Substitutions in a nanobody designed against RsfS

The target was the ribosomal silencing factor RsfS from Clostridia: MEKNDVLKQIIKSIDDKKAQDIVALDVQGISTFADYFVICTGSSNTQVKAIADNIEKELKEKSNLYAMRKEGYQQGHWVLLDYNNIIVHVFLPDDREFYDLERLWGDAKRLEIETILGE

The starting binder was a nanobody, numbered sequentially along its chain: QVQLVESGGGLVQAGGSLRLSCAASGRTFSIAAIGWFRQAPGKEREIVGAITWDRGSTYYADSVRGRVTISRDYAQNTVYLQMNSLKPEDTAVYYCAAAGREDVVGGPPDKIYTYWGQGTQVTVSS

A model of the two together, with the target as the first chain:
Amino acid sequence: MEKNDVLKQIIKSIDDKKAQDIVALDVQGISTFADYFVICTGSSNTQVKAIADNIEKELKEKSNLYAMRKEGYQQGHWVLLDYNNIIVHVFLPDDREFYDLERLWGDAKRLEIETILGE
Amino acid sequence: QVQLVESGGGLVQAGGSLRLSCAASGRTFSIAAIGWFRQAPGKEREIVGAITWDRGSTYYADSVRGRVTISRDYAQNTVYLQMNSLKPEDTAVYYCAAAGREDVVGGPPDKIYTYWGQGTQVTVSS
Repeated sequence: MEKNDVLKQIIKSIDDKKAQDIVALDVQGISTFADYFVICTGSSNTQVKAIADNIEKELKEKSNLYAMRKEGYQQGHWVLLDYNNIIVHVFLPDDREFYDLERLWGDAKRLEIETILGE
Repeated sequence: QVQLVESGGGLVQAGGSLRLSCAASGRTFSIAAIGWFRQAPGKEREIVGAITWDRGSTYYADSVRGRVTISRDYAQNTVYLQMNSLKPEDTAVYYCAAAGREDVVGGPPDKIYTYWGQGTQVTVSS
């Protein structure tokens, strides 16, 4: 319903944990599963888990929203959080480079993170 | 939408080499990655390695690192698994599998492969 508010909360939660290379892709009309992909990098599996934890905490506390699906959390190499129309990917550097979702979805519009955060 | 056919399996002596092929057809434009998997009798299926379709970046499981090479031939839509220094414990059915670009966003690696070949038997004799 309030997609931009949820997207903003997710990106803010990621930024608060000092994730690297935050990217938001608008995949509306391109993907059959989602409207947006949010991609970021943690420098260690501990940071990857901490980023994912903060997203879940903030969305639960502020919006009473729960991920429909969480994958890869135990290993902390690539954590996926599925918020229905927003899919969040938290990667270690090597995993992000191998899968290269940004190139794979290169036809998607890249959103301006600064605009979303409302400087 | 993607069909995969493995070939090249067979019986080989320990220490020998074998090259498996995975021919892709159908909507091959949509392939993001091809993985090689194997399943020995009574064991769970395990990844051997993978290659990204466009970039050719490769990943190898620790159990086979240094003994296998994955490569591709764009002209023939074919991926190869070259196996060297084969051991009896490499005996298994080998599968290739494909992940499309929508599959990859469903992460993690063990759950993104949705198209599978029928498998080819590799038997390594002592």

All structures and outcomes below were computed, and none was checked by experiment.

The first design combined R101L and P108N in CDR3, which lowered predicted affinity. Binder R101 had formed a salt bridge with target D107, hydrogen-bonded to the backbone of target L104 and lain against target L104 and W105, while binder P108 had rested on target E71. Leucine cannot form a salt bridge, but the new complex could not be modelled reliably, so the cause remained uncertain.

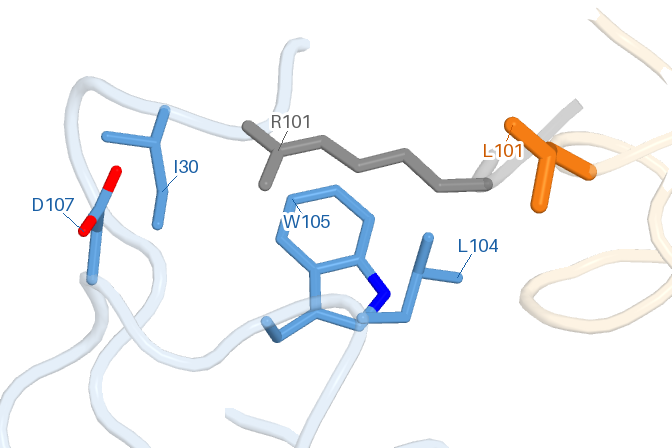
R101L is shown with target I30, L104, W105 and D107, with the old side chain gray, the new one orange and target residues blue. In every panel, a dashed line is a polar contact in that particular model; the text follows the consensus of the predictions, so the two can differ.

With A32M and P109L in place, predicted binding was weaker than for the starting design. Binder A32 in CDR1 had touched target L104, and P109 in CDR3 had sat against the aromatic target residues W78 and Y99. No dependable pose emerged to show what the larger side chains did.

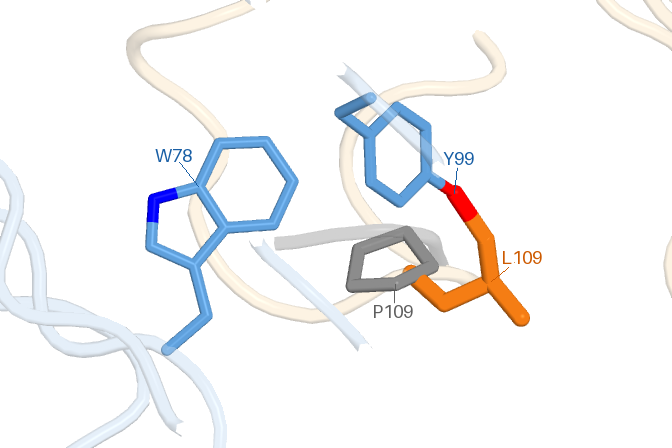
P109L is shown with target W78 and Y99.

The predicted effect of A32Y, I51A, V105W and G106K, judged against the starting design, was a large improvement. Binder Y32 kept the contact with target L104 and reached target Y99, hydrogen-bonding to its backbone. In CDR3, binder W105 met target F33, whereas valine had met target F37 and W105, and K106 preserved a backbone hydrogen bond to target R69. A51 in CDR2 only grazed target F98.

Elsewhere, binder Y113 gained a hydrogen bond to target Y99, while binder R55 lost its salt bridge with target D100 and binder R101 lost its hydrogen bond to target L104. The new aromatic side chains plausibly suited this hydrophobic surface, although no substitution was tested alone. All four were carried forward.

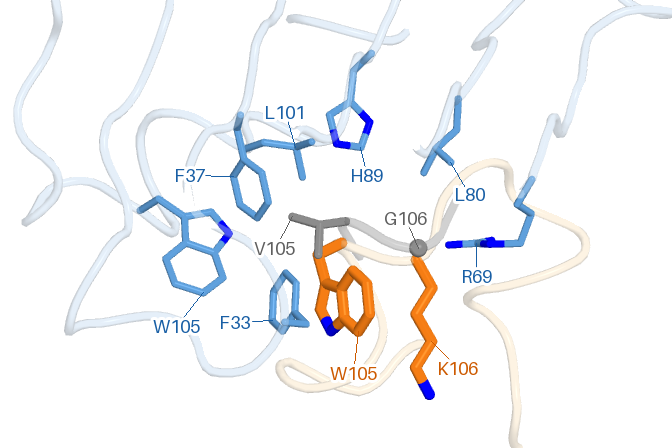
V105W and G106K are shown with target residues including F33, F37, R69 and W105.

Adding F29D and T52R appeared to leave predicted affinity higher. In CDR2, R52 kept threonine's contact with target F98 and added a hydrogen bond to its backbone, probably owing to arginine's longer reach. Binder position 29 in CDR1 made no consistent contact before or after, though an indirect effect could not be excluded. This became the best design so far.

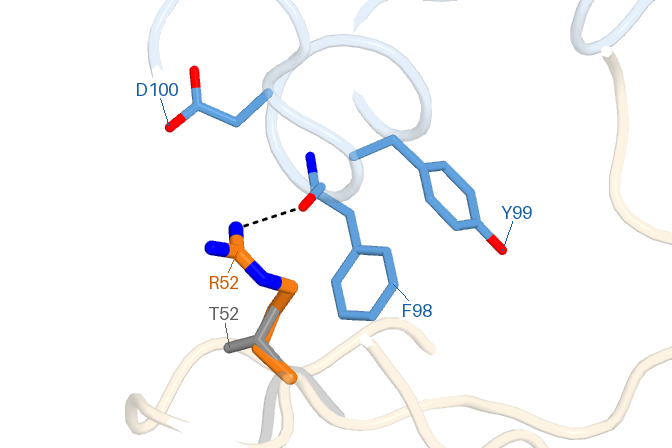
T52R is shown with target F98, Y99 and D100.

Y32R and P108L together sharply lowered predicted affinity. Binder Y32 had engaged target Y99 and L104, and P108 had nestled against target E71, G72 and W78. A charge beside hydrophobic residues and the loss of proline's rigidity could each have been costly, but the modelled pose was too uncertain to tell.

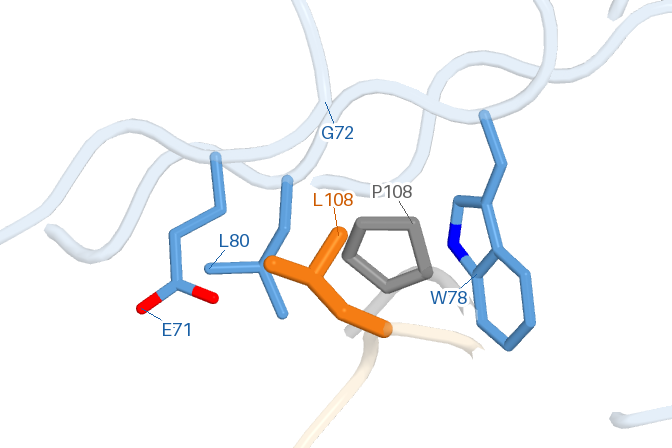
P108L is shown with target E71, G72, W78 and L80.

With R52A and P108V, modelled binding was weaker than for the best design so far. Binder A52 lost the backbone hydrogen bond to target F98 and scarcely reached that residue. V108 still touched target E71 but no longer G72 or W78, and a salt bridge between binder framework residue R65 and target D94 disappeared. Reduced contact in either loop may have been responsible.

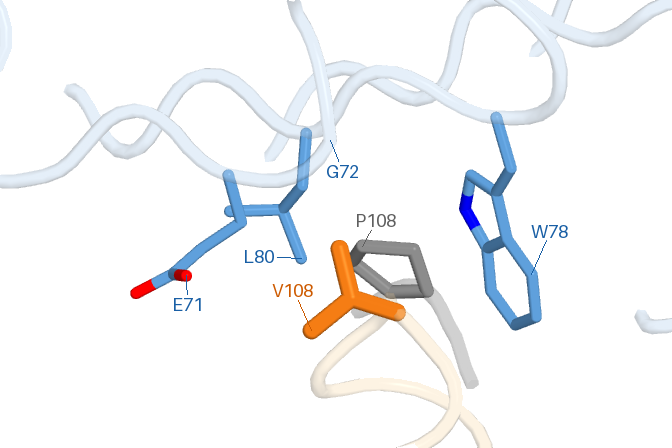
P108V is shown with target E71, G72, W78 and L80.

The computed effect of A50L, R52H, Y59H and K106F on binding was a large reduction. The three substituted CDR2 residues all stayed against target F98, but H52 lacked arginine's hydrogen bond to its backbone. Binder H59 hydrogen-bonded to target D95, and F106 kept the backbone bond to target R69. These modest changes did not explain so large a loss.

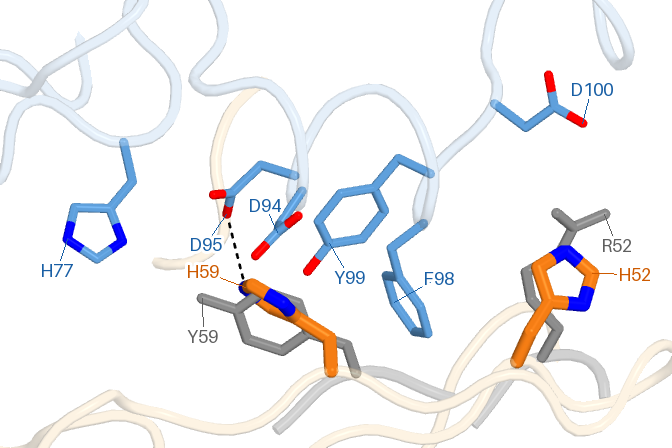
Y59H and R52H are shown with target residues including D94, D95 and F98.

R55E, G107T, P108V and K111R appeared to leave predicted affinity much lower. In CDR2, E55 replaced a like-charge pairing with a salt bridge to target R103, although binder R52 now lay near that positive charge. In CDR3, T107 and R111 made no consistent contact, and V108 exchanged target G72 and W78 for L80. A poorer fit of this loop may have outweighed the new salt bridge.

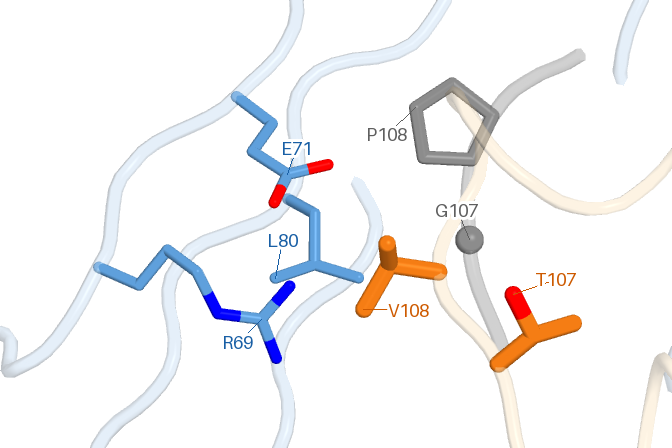
P108V and G107T are shown with target R69, E71 and L80, with the old binder laid onto the new pose.

Y32F, R52L, R55E and S57K greatly lowered computed affinity. Binder F32 and L52 preserved their packing but could not donate side-chain hydrogen bonds to the backbone of target Y99 and F98. Binder E55 again paired with target R103, and K57 in CDR2 bonded to the backbone of target E97. These gains apparently did not offset the losses, which included the salt bridge from binder R65 to target D94.

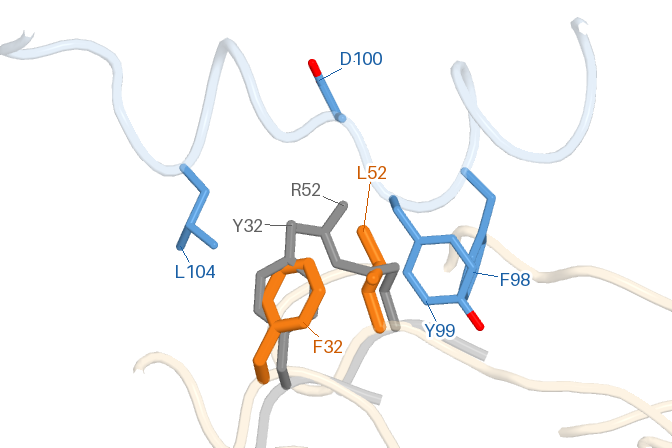
Y32F and R52L are shown with target F98, Y99, D100 and L104.

With V104L and G107H in CDR3, predicted binding was far weaker than for the best design so far. The leucine kept valine's contacts with target L101 and L104 and added Y99, while the histidine only brushed target R69, E71, W78 and L80. Binder R55 no longer rested on target R103. The contacts offered little explanation, though the loop may have needed glycine's flexibility or valine's compactness.

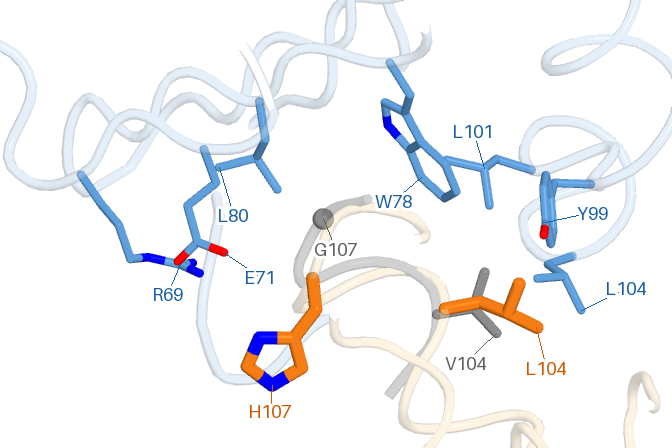
V104L and G107H are shown with target residues including W78, Y99, L101 and L104.

The modelled effect of K106R and Y113W, both in CDR3, was a large reduction in binding. Binder R106 touched target F33 but lost the backbone hydrogen bond to target R69, and W113 hardly reached target Y99, which tyrosine had both contacted and hydrogen-bonded. Binder V104 and W105 also lost target L101 and F37, respectively, suggesting that the loop had shifted.

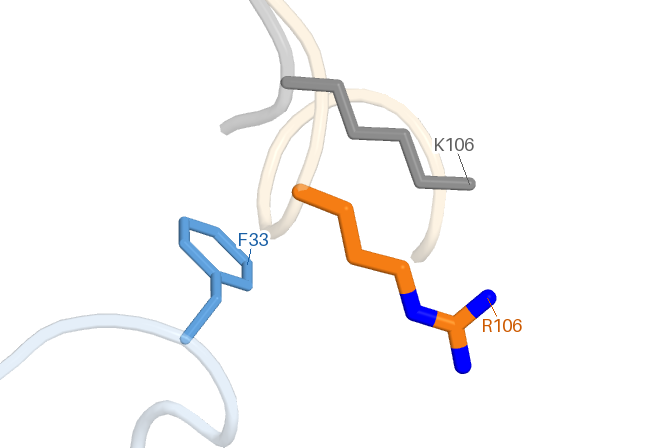
K106R is shown with target F33, with the old binder laid onto the new pose.

Y32F, Y59L, V104F and K111Y seemed to leave computed affinity lower. Binder F32 lost the hydrogen bond to target Y99 and the contact with target L104. Binder L59 kept tyrosine's neighbours, F104 added target Y99, and Y111 added target R69. The extra packing may not have compensated for the missing hydroxyl at binder position 32, although that change was not isolated.

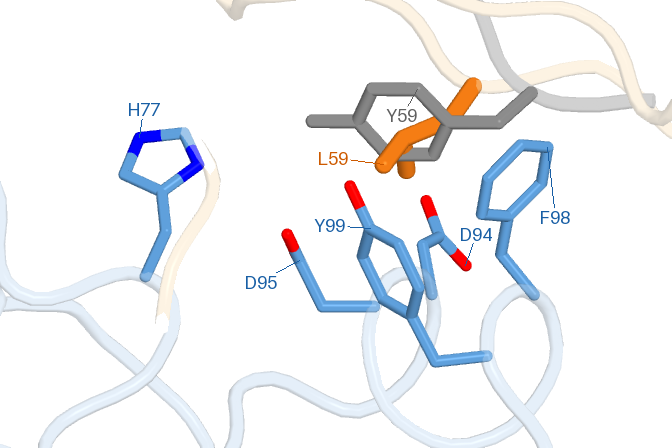
Y59L is shown with target H77, D94, D95, F98 and Y99.

Y32K, A51Q, R55V and Y59H lowered predicted affinity by a wide margin. Binder K32 lost target Y99, and H59 kept target F98 but lost D94 and D95. Binder Q51 remained peripheral, and V55 removed one like charge near target R103, though binder R52 now approached it. Binder R101 formed a salt bridge with target D107, but the loss of both tyrosines plausibly mattered more.

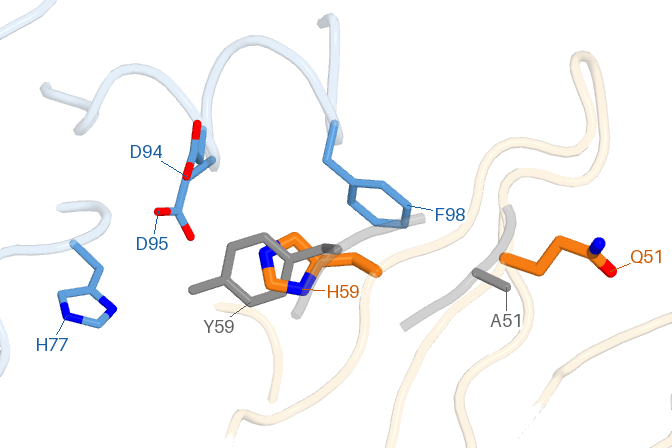
Y59H and A51Q are shown with target H77, D94, D95 and F98.

With R52Y and R101K in place, expected binding was much weaker than for the best design so far. Binder Y52 lay against target F98 and hydrogen-bonded to the backbone of both F98 and Y99, while K101, like the arginine, only skimmed target L104. The contacts did not account for this result.

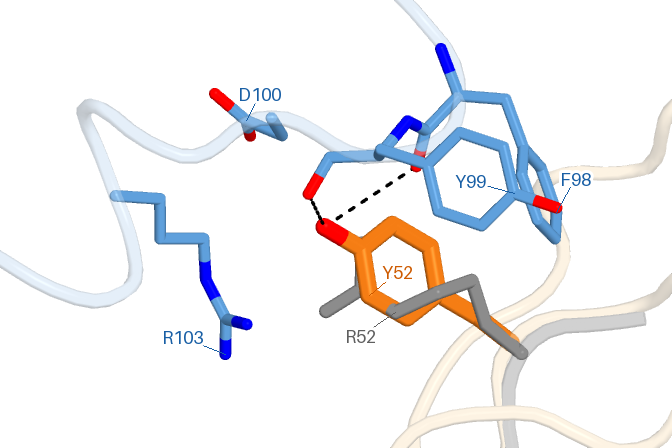
R52Y is shown with target F98, Y99, D100 and R103.

The predicted effect of G100L and R101P in CDR3, judged against the best design so far, was an improvement. Binder L100 made no consistent contact, and P101 only grazed target L104. Elsewhere, binder Y59 gained a hydrogen bond to target D95, P109 a contact with target Y99, and K111 a salt bridge with target E71. Removing a glycine and adding a proline may have stiffened the loop in a favourable shape. Both substitutions were kept.

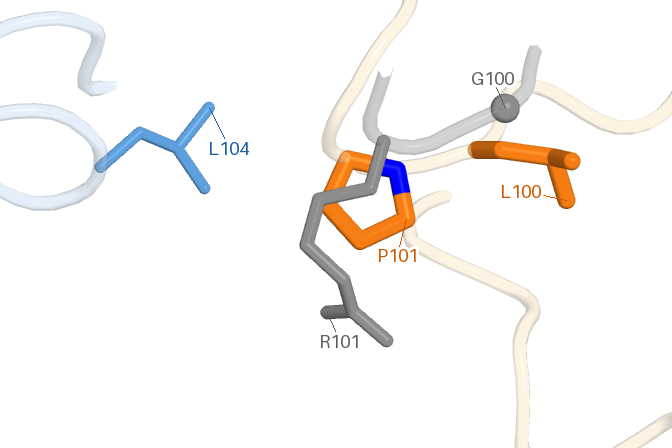
R101P and G100L are shown with target L104.

That design was the best overall, with a confidently modelled interface and far stronger predicted binding than the start. It carried F29D, A32Y, I51A, T52R, G100L, R101P, V105W and G106K: QVQLVESGGGLVQAGGSLRLSCAASGRTDSIYAIGWFRQAPGKEREIVGAARWDRGSTYYADSVRGRVTISRDYAQNTVYLQMNSLKPEDTAVYYCAAALPEDVWKGPPDKIYTYWGQGTQVTVSS

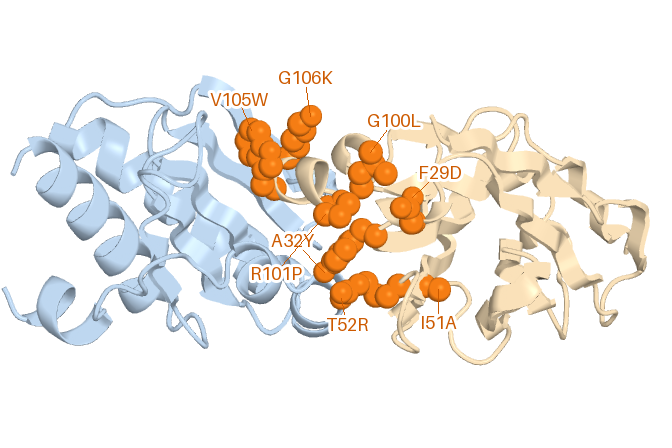
The final complex is shown with the target pale blue, the binder pale orange and side chains that differ from the start as orange spheres.

Overall, the predictions favoured a binder that covered target F98, Y99, L101 and L104 while hydrogen-bonding to the exposed backbone there. Tyrosine at binder position 32 and arginine at 52 supplied those bonds. Small binder residues A33, A50 and S57 surrounded target F98 together with Y59, and binder Y113 bonded to target Y99. In CDR3, the favoured side chains were a compact hydrophobe at 104, tryptophan at 105 against target F33 and F37, and prolines at 108 and 109 with isoleucine at 112 against target W78. Binder L100 and P101 seemed to help indirectly, while R65 and K111 paired with target D94 and E71.

The predictions disfavoured designs that replaced binder Y32, R52, Y59, G107, P108, P109 or Y113, although substitutions always came in groups, so individual roles remained inferences. They also argued against giving up this arrangement for extra bulk or for a salt bridge to target R103.